Scientist: The target is an M15 family peptidase from Bacteroidota: MASRSINDLHPLLAYAYGKAEMEWKLTNPKRPVPYLTATFRSMAEQTALYNQPTDKRDNDGDGKVDEADERVTNAKAGQSPHNFNPSYAFDVAFLDSKGNSVWSDLTLFNDFAKLVLKTSGITWGGNFLTLKDRPHFELTGWAGMPKK

The starting nanobody, numbered sequentially along its chain, is: QVQLVESGGGLVQAGGSLRLACIASGRTDSIFLMAWFRQAPGKEREFVAAIEWDRGITYYGESVKGRFTISRDNAKNTVYLQMNRLKPEDTAVYFCAASPYPSIMPDRRGRYKFWGQGTQVTVSS

Co-folded model of the target and the binder:
């Protein structure tokens, strides 16, 4: 089962998220608030997400299959920090006062990342060199850590 | 393992309202996110709105924000799309979709495992 629980996170990530969330609420009381959109992701879920662009469907009617706008993830099962338990990654979005998610406002992601990154040992997906992933935070060096 | 059946489509004058419904059946305990997409002839399938099954958090595409409201009734395994102030540009086949996966990007079609057959909405000027 996929998870959004802070209890599924590696302790450093849980600490960083909780601290950043509290500081955000104190210093940005009128802005949308952060919430976790992903923590642990199972191997089966990861495989299904990876394979969606290759399922041979023409989803936009242009006569082509596997267009970039259909890609959800570039990671195979076991190659994502989300696939570990405890999870080596979390993703966020923001929740407004009406219960709507605000998931496309880059300013919110950039400002929240500044708070999360006050904790050492965390890599923010907004700093990725090639495919930026601003909702995403992971343990620095997770690929060399113990596997479960 | 999940079946989705849409209803409520039809013909309506510009400025009018329609309410779509999507009834889920089968392994509905596996659903995490329900969404509406739409597709006009010759165009790509476009994200309209999504709602989380458990928490009720809602997501809207920019073209419908403020005019459309997604909601659900847990007891009936049903998701609704209330469409107000309809425009001719809203004319499309509307598809219900469901995902067993948490979504960071609810507007990605690849996120959704289960799809309905669609219901036609036509908005006349």
């Amino acid at each position: 089962m996929a998870s959004r629980s802070i209890n599924d996170l590696h302790p450093l990530l849980a600490y960083a998220y909780g601290k950043a969330e509290m500081e955000w609420k104190l210093t940005n009381p009128k802005r949308p608030v952060p919430y976790l959109t992903a923590t642990f992701r199972s191997m089966a879920e990861q495989t299904a997400l990876y394979n969606q662009p290759t399922d041979k469907r023409d989803n936009d009617g242009d006569g082509k299959v596997d267009e970039a706008d259909e890609r959800v993830t570039n990671a195979k099962a076991g190659q994502s920090p989300h696939n570990f338990n405890p999870s080596y990654a979390f993703d966020v979005a923001f929740l407004d006062s009406k219960g709507n998610s605000v998931w496309s406002d880059l300013t919110l992601f950039n400002d929240f990342a500044k708070l999360v990154l006050k904790t050492s040992g965390i890599t923010w997906g907004g700093n990725f060199l090639t495919l930026k992933d601003r909702p995403h935070f992971e343990l620095t060096g997770w690929a060399g850590m113990p596997k479960k | 393992q999940v079946q989705l059946v849409e209803s409520g489509g039809g013909l309506v004058q510009a400025g009018g309202s329609l309410r779509l419904a999507c009834i889920a059946s089968g392994r509905t305990d596996s659903i995490f996110l329900m969404a509406w997409f739409r597709q006009a002839p010759g165009k790509e399938r476009e994200f309209v709105a999504a709602i989380e099954w458990d928490r009720g958090i809602t997501y809207y595409g920019e073209s419908v924000k403020g005019r459309f409201t997604i909601s659900r009734d847990n007891a009936k395994n049903t998701v609704y799309l209330q469409m107000n102030r309809l425009k001719p540009e809203d004319t499309a086949v509307y598809f219900c979709a469901a995902s067993p996966y948490p979504s960071i990007m609810p507007d990605r079609r690849g996120r959704y495992k289960f799809w309905g057959q669609g219901t036609q909405v036509t908005v006349s000027s």

Colleague: All the structures and binding effects here are computed, not measured, and could be mistaken.

Scientist: What is the expected effect of T58V+Y59N+I104Y on binding?

Colleague: It is expected to diminish binding. In the parent's CDR2, T58 hydrogen-bonds to target G99, N100 and S101, while Y59 hydrogen-bonds to target Y35 and rests against S101 and W103. In CDR3, I104 lies against target D91 and P135. Valine lacks the hydroxyl, asparagine lacks the ring and tyrosine adds bulk, so any could be responsible. No reliable pose emerges, and the starting design remains the parent.

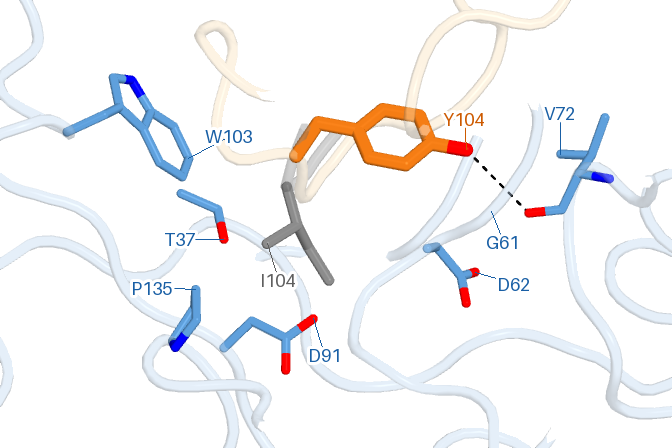
Binder I104Y near target D91, W103 and P135, with the old side chain gray, the new one orange and target residues blue. These views use one predicted model apiece and draw its polar contacts as dashes; the text goes by what most predictions agree on, which may be fewer bonds.

Scientist: Should I expect Y101P+R109G to leave binding intact, or change it?

Colleague: Change it, much for the worse, by prediction. Both sit in CDR3, where Y101 covers target E45, A48 and L49, and R109 forms a salt bridge with target D69. Proline restricts the backbone and glycine removes the charge, but the design's placement is too uncertain to show which matters.

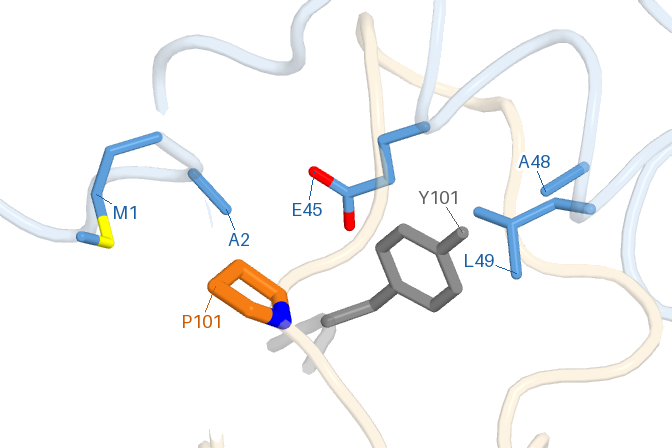
Binder Y101P, overlaid on the parent's pose, near target E45, A48 and L49.

Scientist: What is the binding consequence of Y101D+D107E?

Colleague: Decline, and the predicted drop is steep, with no dependable pose. Aspartate at binder 101 would put a negative charge beside target E45 and the nonpolar L49, plausibly a poor match. Glutamate also lengthens CDR3's D107, which lies against target W103.

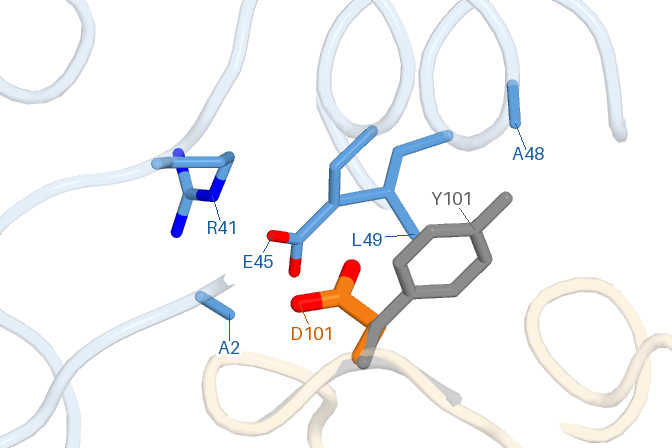
Binder Y101D, overlaid on the parent's pose, near target E45, A48 and L49.

Scientist: How does I57L+Y101S compare with the parent in affinity?

Colleague: It falls far short in the predictions. CDR2's I57 nestles against target Y35, L95 and S101, and leucine branches differently. Serine at binder 101 offers little surface to cover target L49. Both are possible causes, as the new contacts cannot be established.

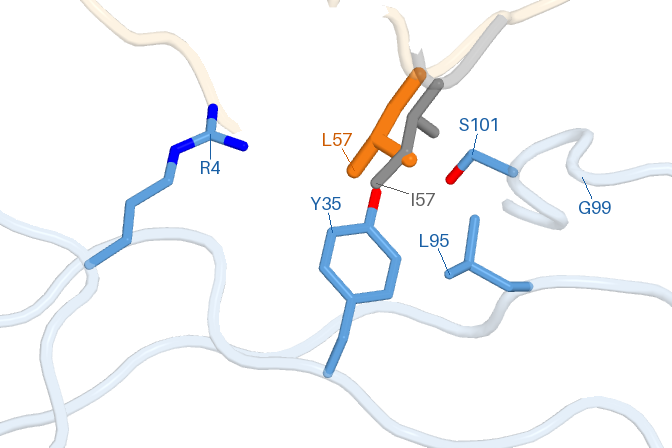
Binder I57L near target Y35, L95 and S101.

Scientist: Is Y101L+P102V+I104T a stronger binder than the parent?

Colleague: Yes, it is predicted to be stronger, and it becomes the parent. Binder L101 keeps only the contact with L49, on a target helix. Position 102 gives up target A2 and just grazes R4 and T37. T104 hydrogen-bonds to target T37 and the V92 backbone while fitting against A93, F109 and P135, so a small side chain with both a hydroxyl and a methyl may suit this spot.

Elsewhere, binder R55 gains a hydrogen bond to the target's L36 backbone and M105 reaches P135, while R108 loses its bond to the R71 backbone. No single mutation can take the credit.

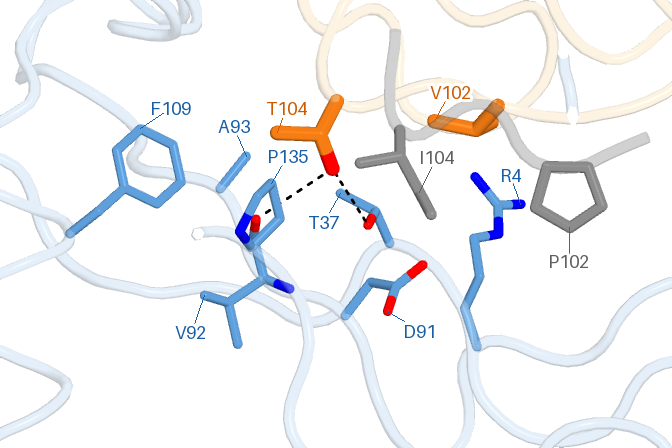
Binder I104T and P102V near target R4, T37, V92 and P135.

Scientist: How would you characterise the impact of D29N+F32L+R108D on the bound state?

Colleague: The modelled bound state is severely destabilised, with no trustworthy pose. In the parent's CDR1, D29 has no lasting target contact, and F32 leans on target M1. CDR3's R108 only brushes target D69, but reversing its charge beside that acidic stretch could cause repulsion. Losing the F32 ring may also count.

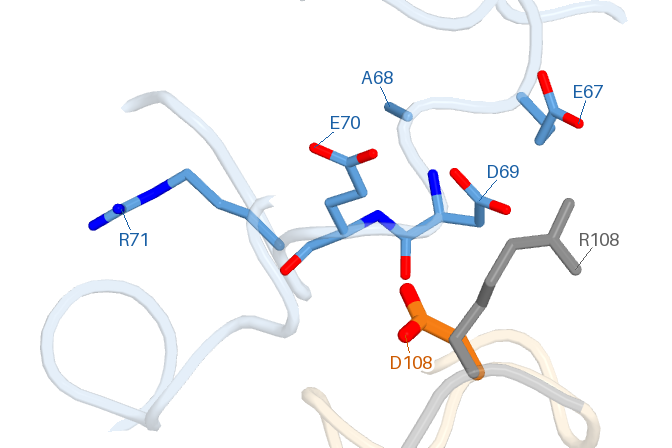
Binder R108D, overlaid on the parent's pose, near target E67, D69 and E70.

Scientist: What should L101I+M105F do to binding?

Colleague: It is expected to enhance binding, so both mutations carry forward. Binder I101 meets target L49 just as leucine does. M105 touches only target P135, whereas F105 also reaches W103 and F109. A ring filling this aromatic, nonpolar patch is the likelier source of the gain, though neither mutation appears alone.

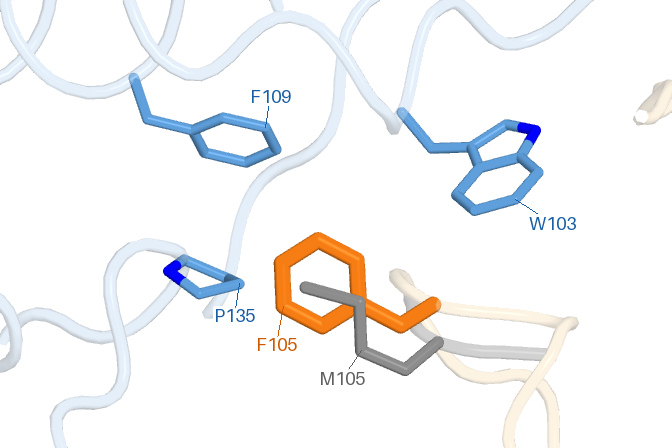
Binder M105F near target W103, F109 and P135.

Scientist: Would R109W+Y112L preserve binding or alter it?

Colleague: Alter it, with a large predicted loss and no settled pose. In this parent, R109 merely skims target N59 and D60, and Y112, also in CDR3, makes no consistent contact. Those contacts don't explain the loss. Tryptophan may suit the acidic target loop poorly, or Y112 may support the shape of CDR3.

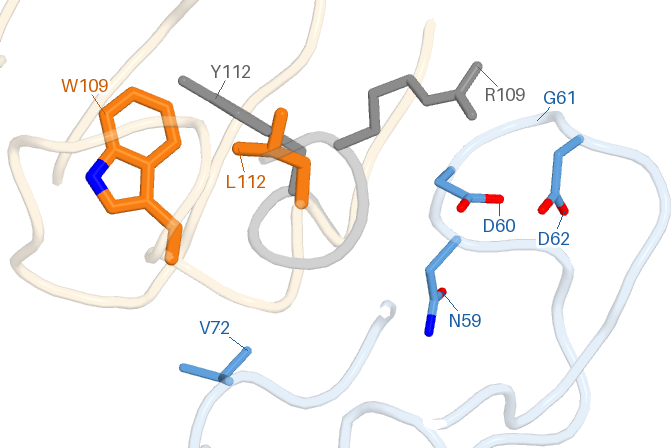
Binder R109W and Y112L, overlaid on the parent's pose, near target N59, D60 and D62.

Scientist: Can you sum up the effect of E52S+V102Y+D107Q?

Colleague: Deterioration, predicted to be severe. Serine cannot keep the salt bridge between CDR2's E52 and target R4. Tyrosine could crowd the space where binder V102 lightly touches that same arginine, and glutamine replaces D107 against target W103. With no credible pose, these remain inferences.

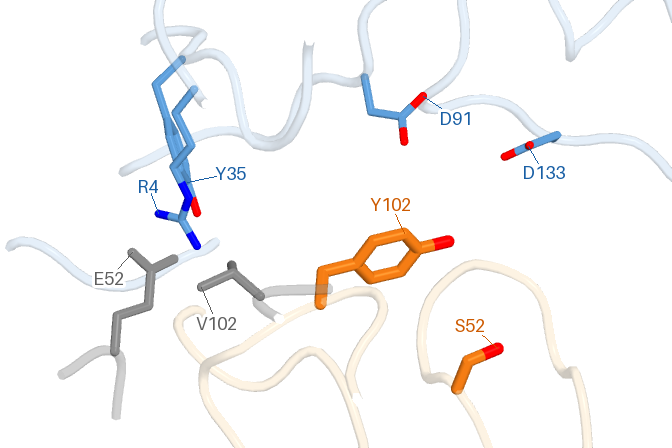
Binder V102Y and E52S near target R4, Y35 and D91.

Scientist: Where does T104I+F105R stand against the parent in affinity?

Colleague: Far below it, as computed, and its position on the target is unresolved. Isoleucine removes the hydroxyl from binder T104, which bonds to target T37 and V92. Arginine puts a charge where F105 sits among target W103, F109 and P135. Since the starting design binds in the model with I104, I suspect the arginine more, but cannot separate them.

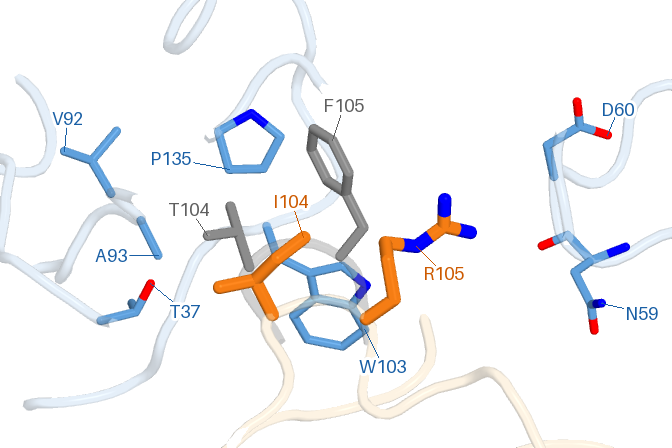
Binder T104I and F105R near target T37, V92, W103 and P135.

Scientist: Does D107W+Y112T bind more strongly than the parent?

Colleague: No, it is predicted to be much weaker, without a convincing pose. Binder D107 rests on target W103, and tryptophan may be too large there. Y112 has no regular target contact, so any cost of replacing it may be indirect. Every design changing either position so far does badly, though always with other mutations.

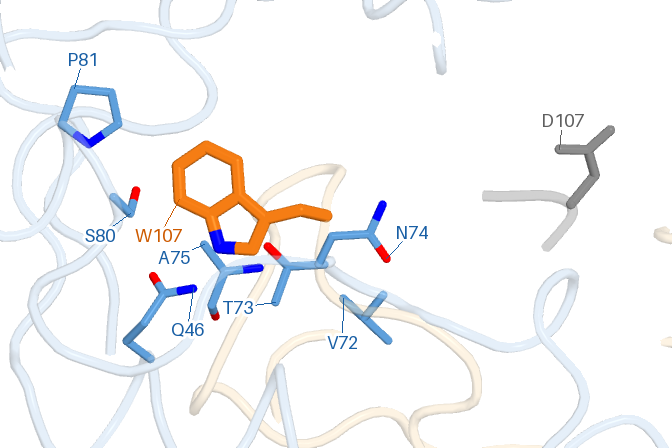
Binder D107W, overlaid on the parent's pose, near target V72, T73 and N74.

Scientist: What does R55D+R109N do to the bound state?

Colleague: It greatly destabilises the predicted complex, leaving the pose in doubt. CDR2's R55 sits close to the like charge of target R4, so aspartate might seem attractive. But R55 also lies along R4 and Y35 and bonds to the L36 backbone, which a short side chain may not manage. Binder N109 meanwhile removes a positive charge near target D60.

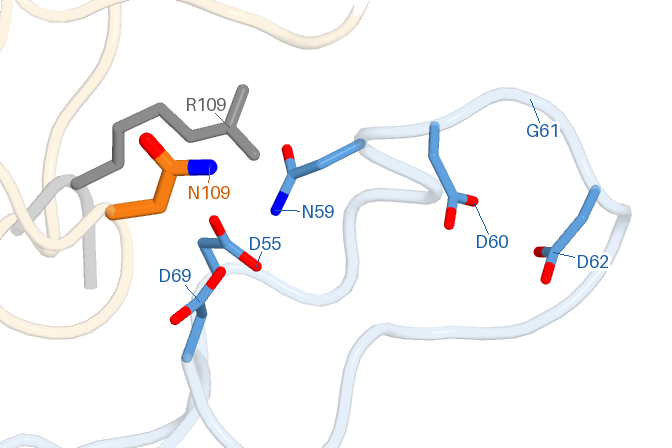
Binder R109N near target N59, D60 and D62.

Scientist: What effect on binding do you expect from I101M+G110H+K113Q?

Colleague: Binding is expected to diminish sharply. Methionine is nonpolar but more flexible than binder I101, which touches target L49. Further along CDR3, G110 grazes target Q52, E70 and V72, and K113 grazes Q52. Histidine might crowd that spot, but these light contacts and an uncertain pose give no clear explanation.

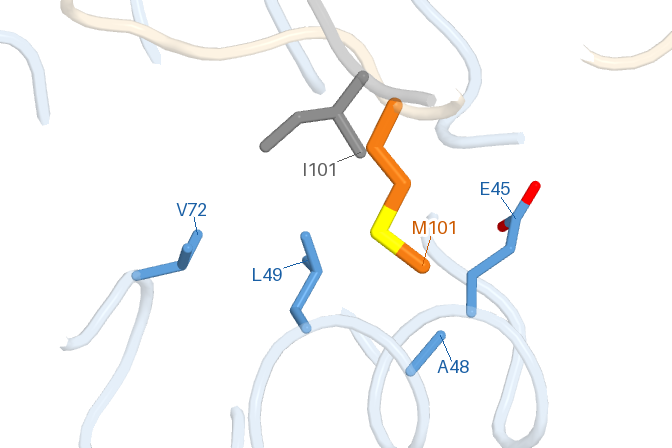
Binder I101M, overlaid on the parent's pose, near target A48, L49 and V72.

Scientist: Does F32I+Y59T+G110Y leave binding as it is?

Colleague: No, the prediction changes it considerably for the worse, and no firm pose results. Binder F32 loses its ring against target M1, and a bulky ring replaces G110. Threonine is probably too short to reproduce Y59's hydrogen bond to target Y35 and its contact with W103, as asparagine may also be.

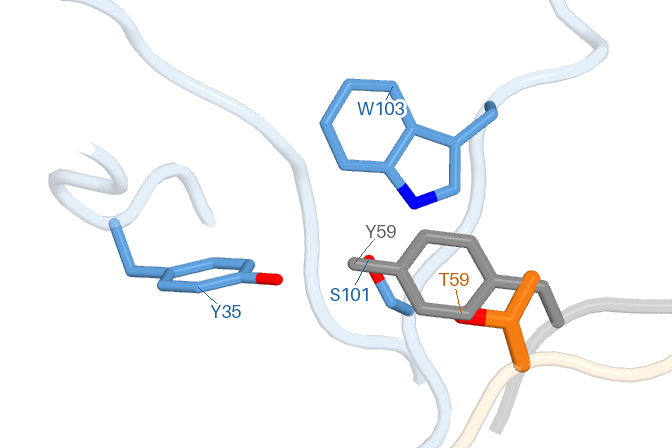
Binder Y59T near target Y35, S101 and W103.

Scientist: What verdict describes R109G+G110N?

Colleague: Decline, according to the prediction. Binder G109 gives up arginine's light contact with target N59 and D60. N110 forms a hydrogen bond to target Q52 through its backbone, but binder F105 loses contact with target F109. Moving the glycine may reshape CDR3 at the expense of nonpolar packing, so the parent stays.

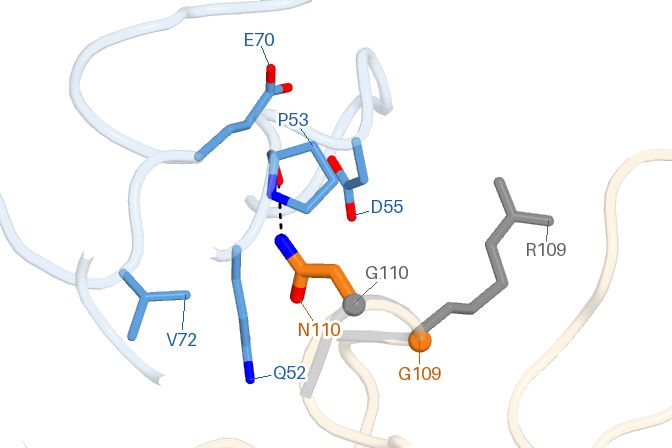
Binder G110N and R109G near target Q52, E70 and V72, with the parent overlaid on the new pose.

Scientist: How does the affinity of D54Y+R55Y compare with the parent's?

Colleague: It outperforms the parent in the predictions, and both mutations are kept. In CDR2, D54 trades a salt bridge with target R4 for a tyrosine against M1. Y55 lies against target M1 and R4, giving up arginine's contacts with Y35 and L36 but removing the like-charge pairing. The rings' broad surfaces may outweigh the lost polar bonds.

Binder I101 also gains target V72, and F105 gains L106. Against that, binder I57 leaves target S101, and the hydrogen bonds from binder Y59 to Y35 and T104 to T37 disappear.

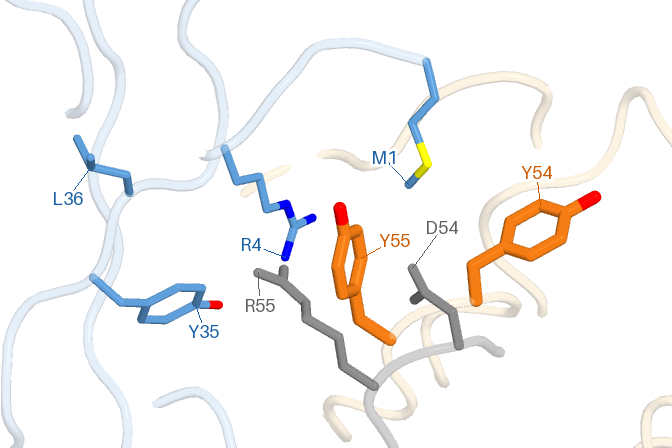
Binder R55Y and D54Y near target M1, R4, Y35 and L36.

Scientist: Which design is best overall?

Colleague: That one, which carries D54Y+R55Y+Y101I+P102V+I104T+M105F relative to the start. Its predicted binding is far better, and its modelled interface is confident. Its sequence is: QVQLVESGGGLVQAGGSLRLACIASGRTDSIFLMAWFRQAPGKEREFVAAIEWYYGITYYGESVKGRFTISRDNAKNTVYLQMNRLKPEDTAVYFCAASPIVSTFPDRRGRYKFWGQGTQVTVSS

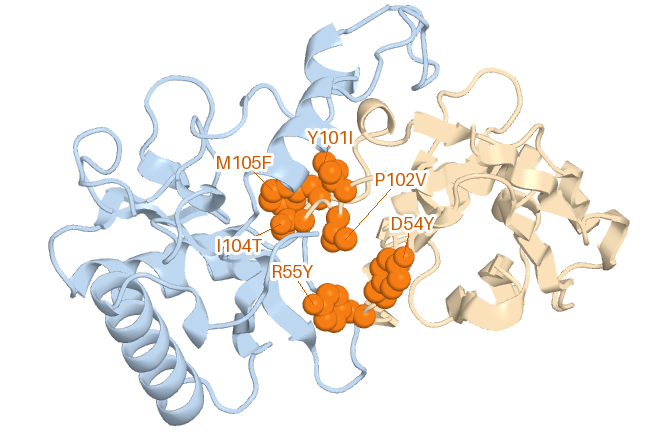
The final complex, with the target pale blue, the binder pale orange and side chains that differ from the start as orange spheres.

Scientist: So what does this target want from a binder?

Colleague: The predictions favor nonpolar packing from CDR3: a branched aliphatic residue at 101 against target L49 and V72, a small threonine at 104 by F109 and P135, and phenylalanine at 105 among W103, L106, F109 and P135. Binder F47, Y59, P106 and D107 also surround target W103.

In CDR2, they favor tyrosines at 54 and 55 by the target's N-terminus, an acid at 52 for R4, I57 against Y35 and L95, and T58 hydrogen-bonding to the G99 to S101 loop.

They disfavor designs with proline or small polar residues at binder 101, charge at 105, an acid at 55 or 108, a shortened 59 or bulk at 110, and those replacing D107, R109 or Y112. All these mutations come in combinations, so each warning is provisional.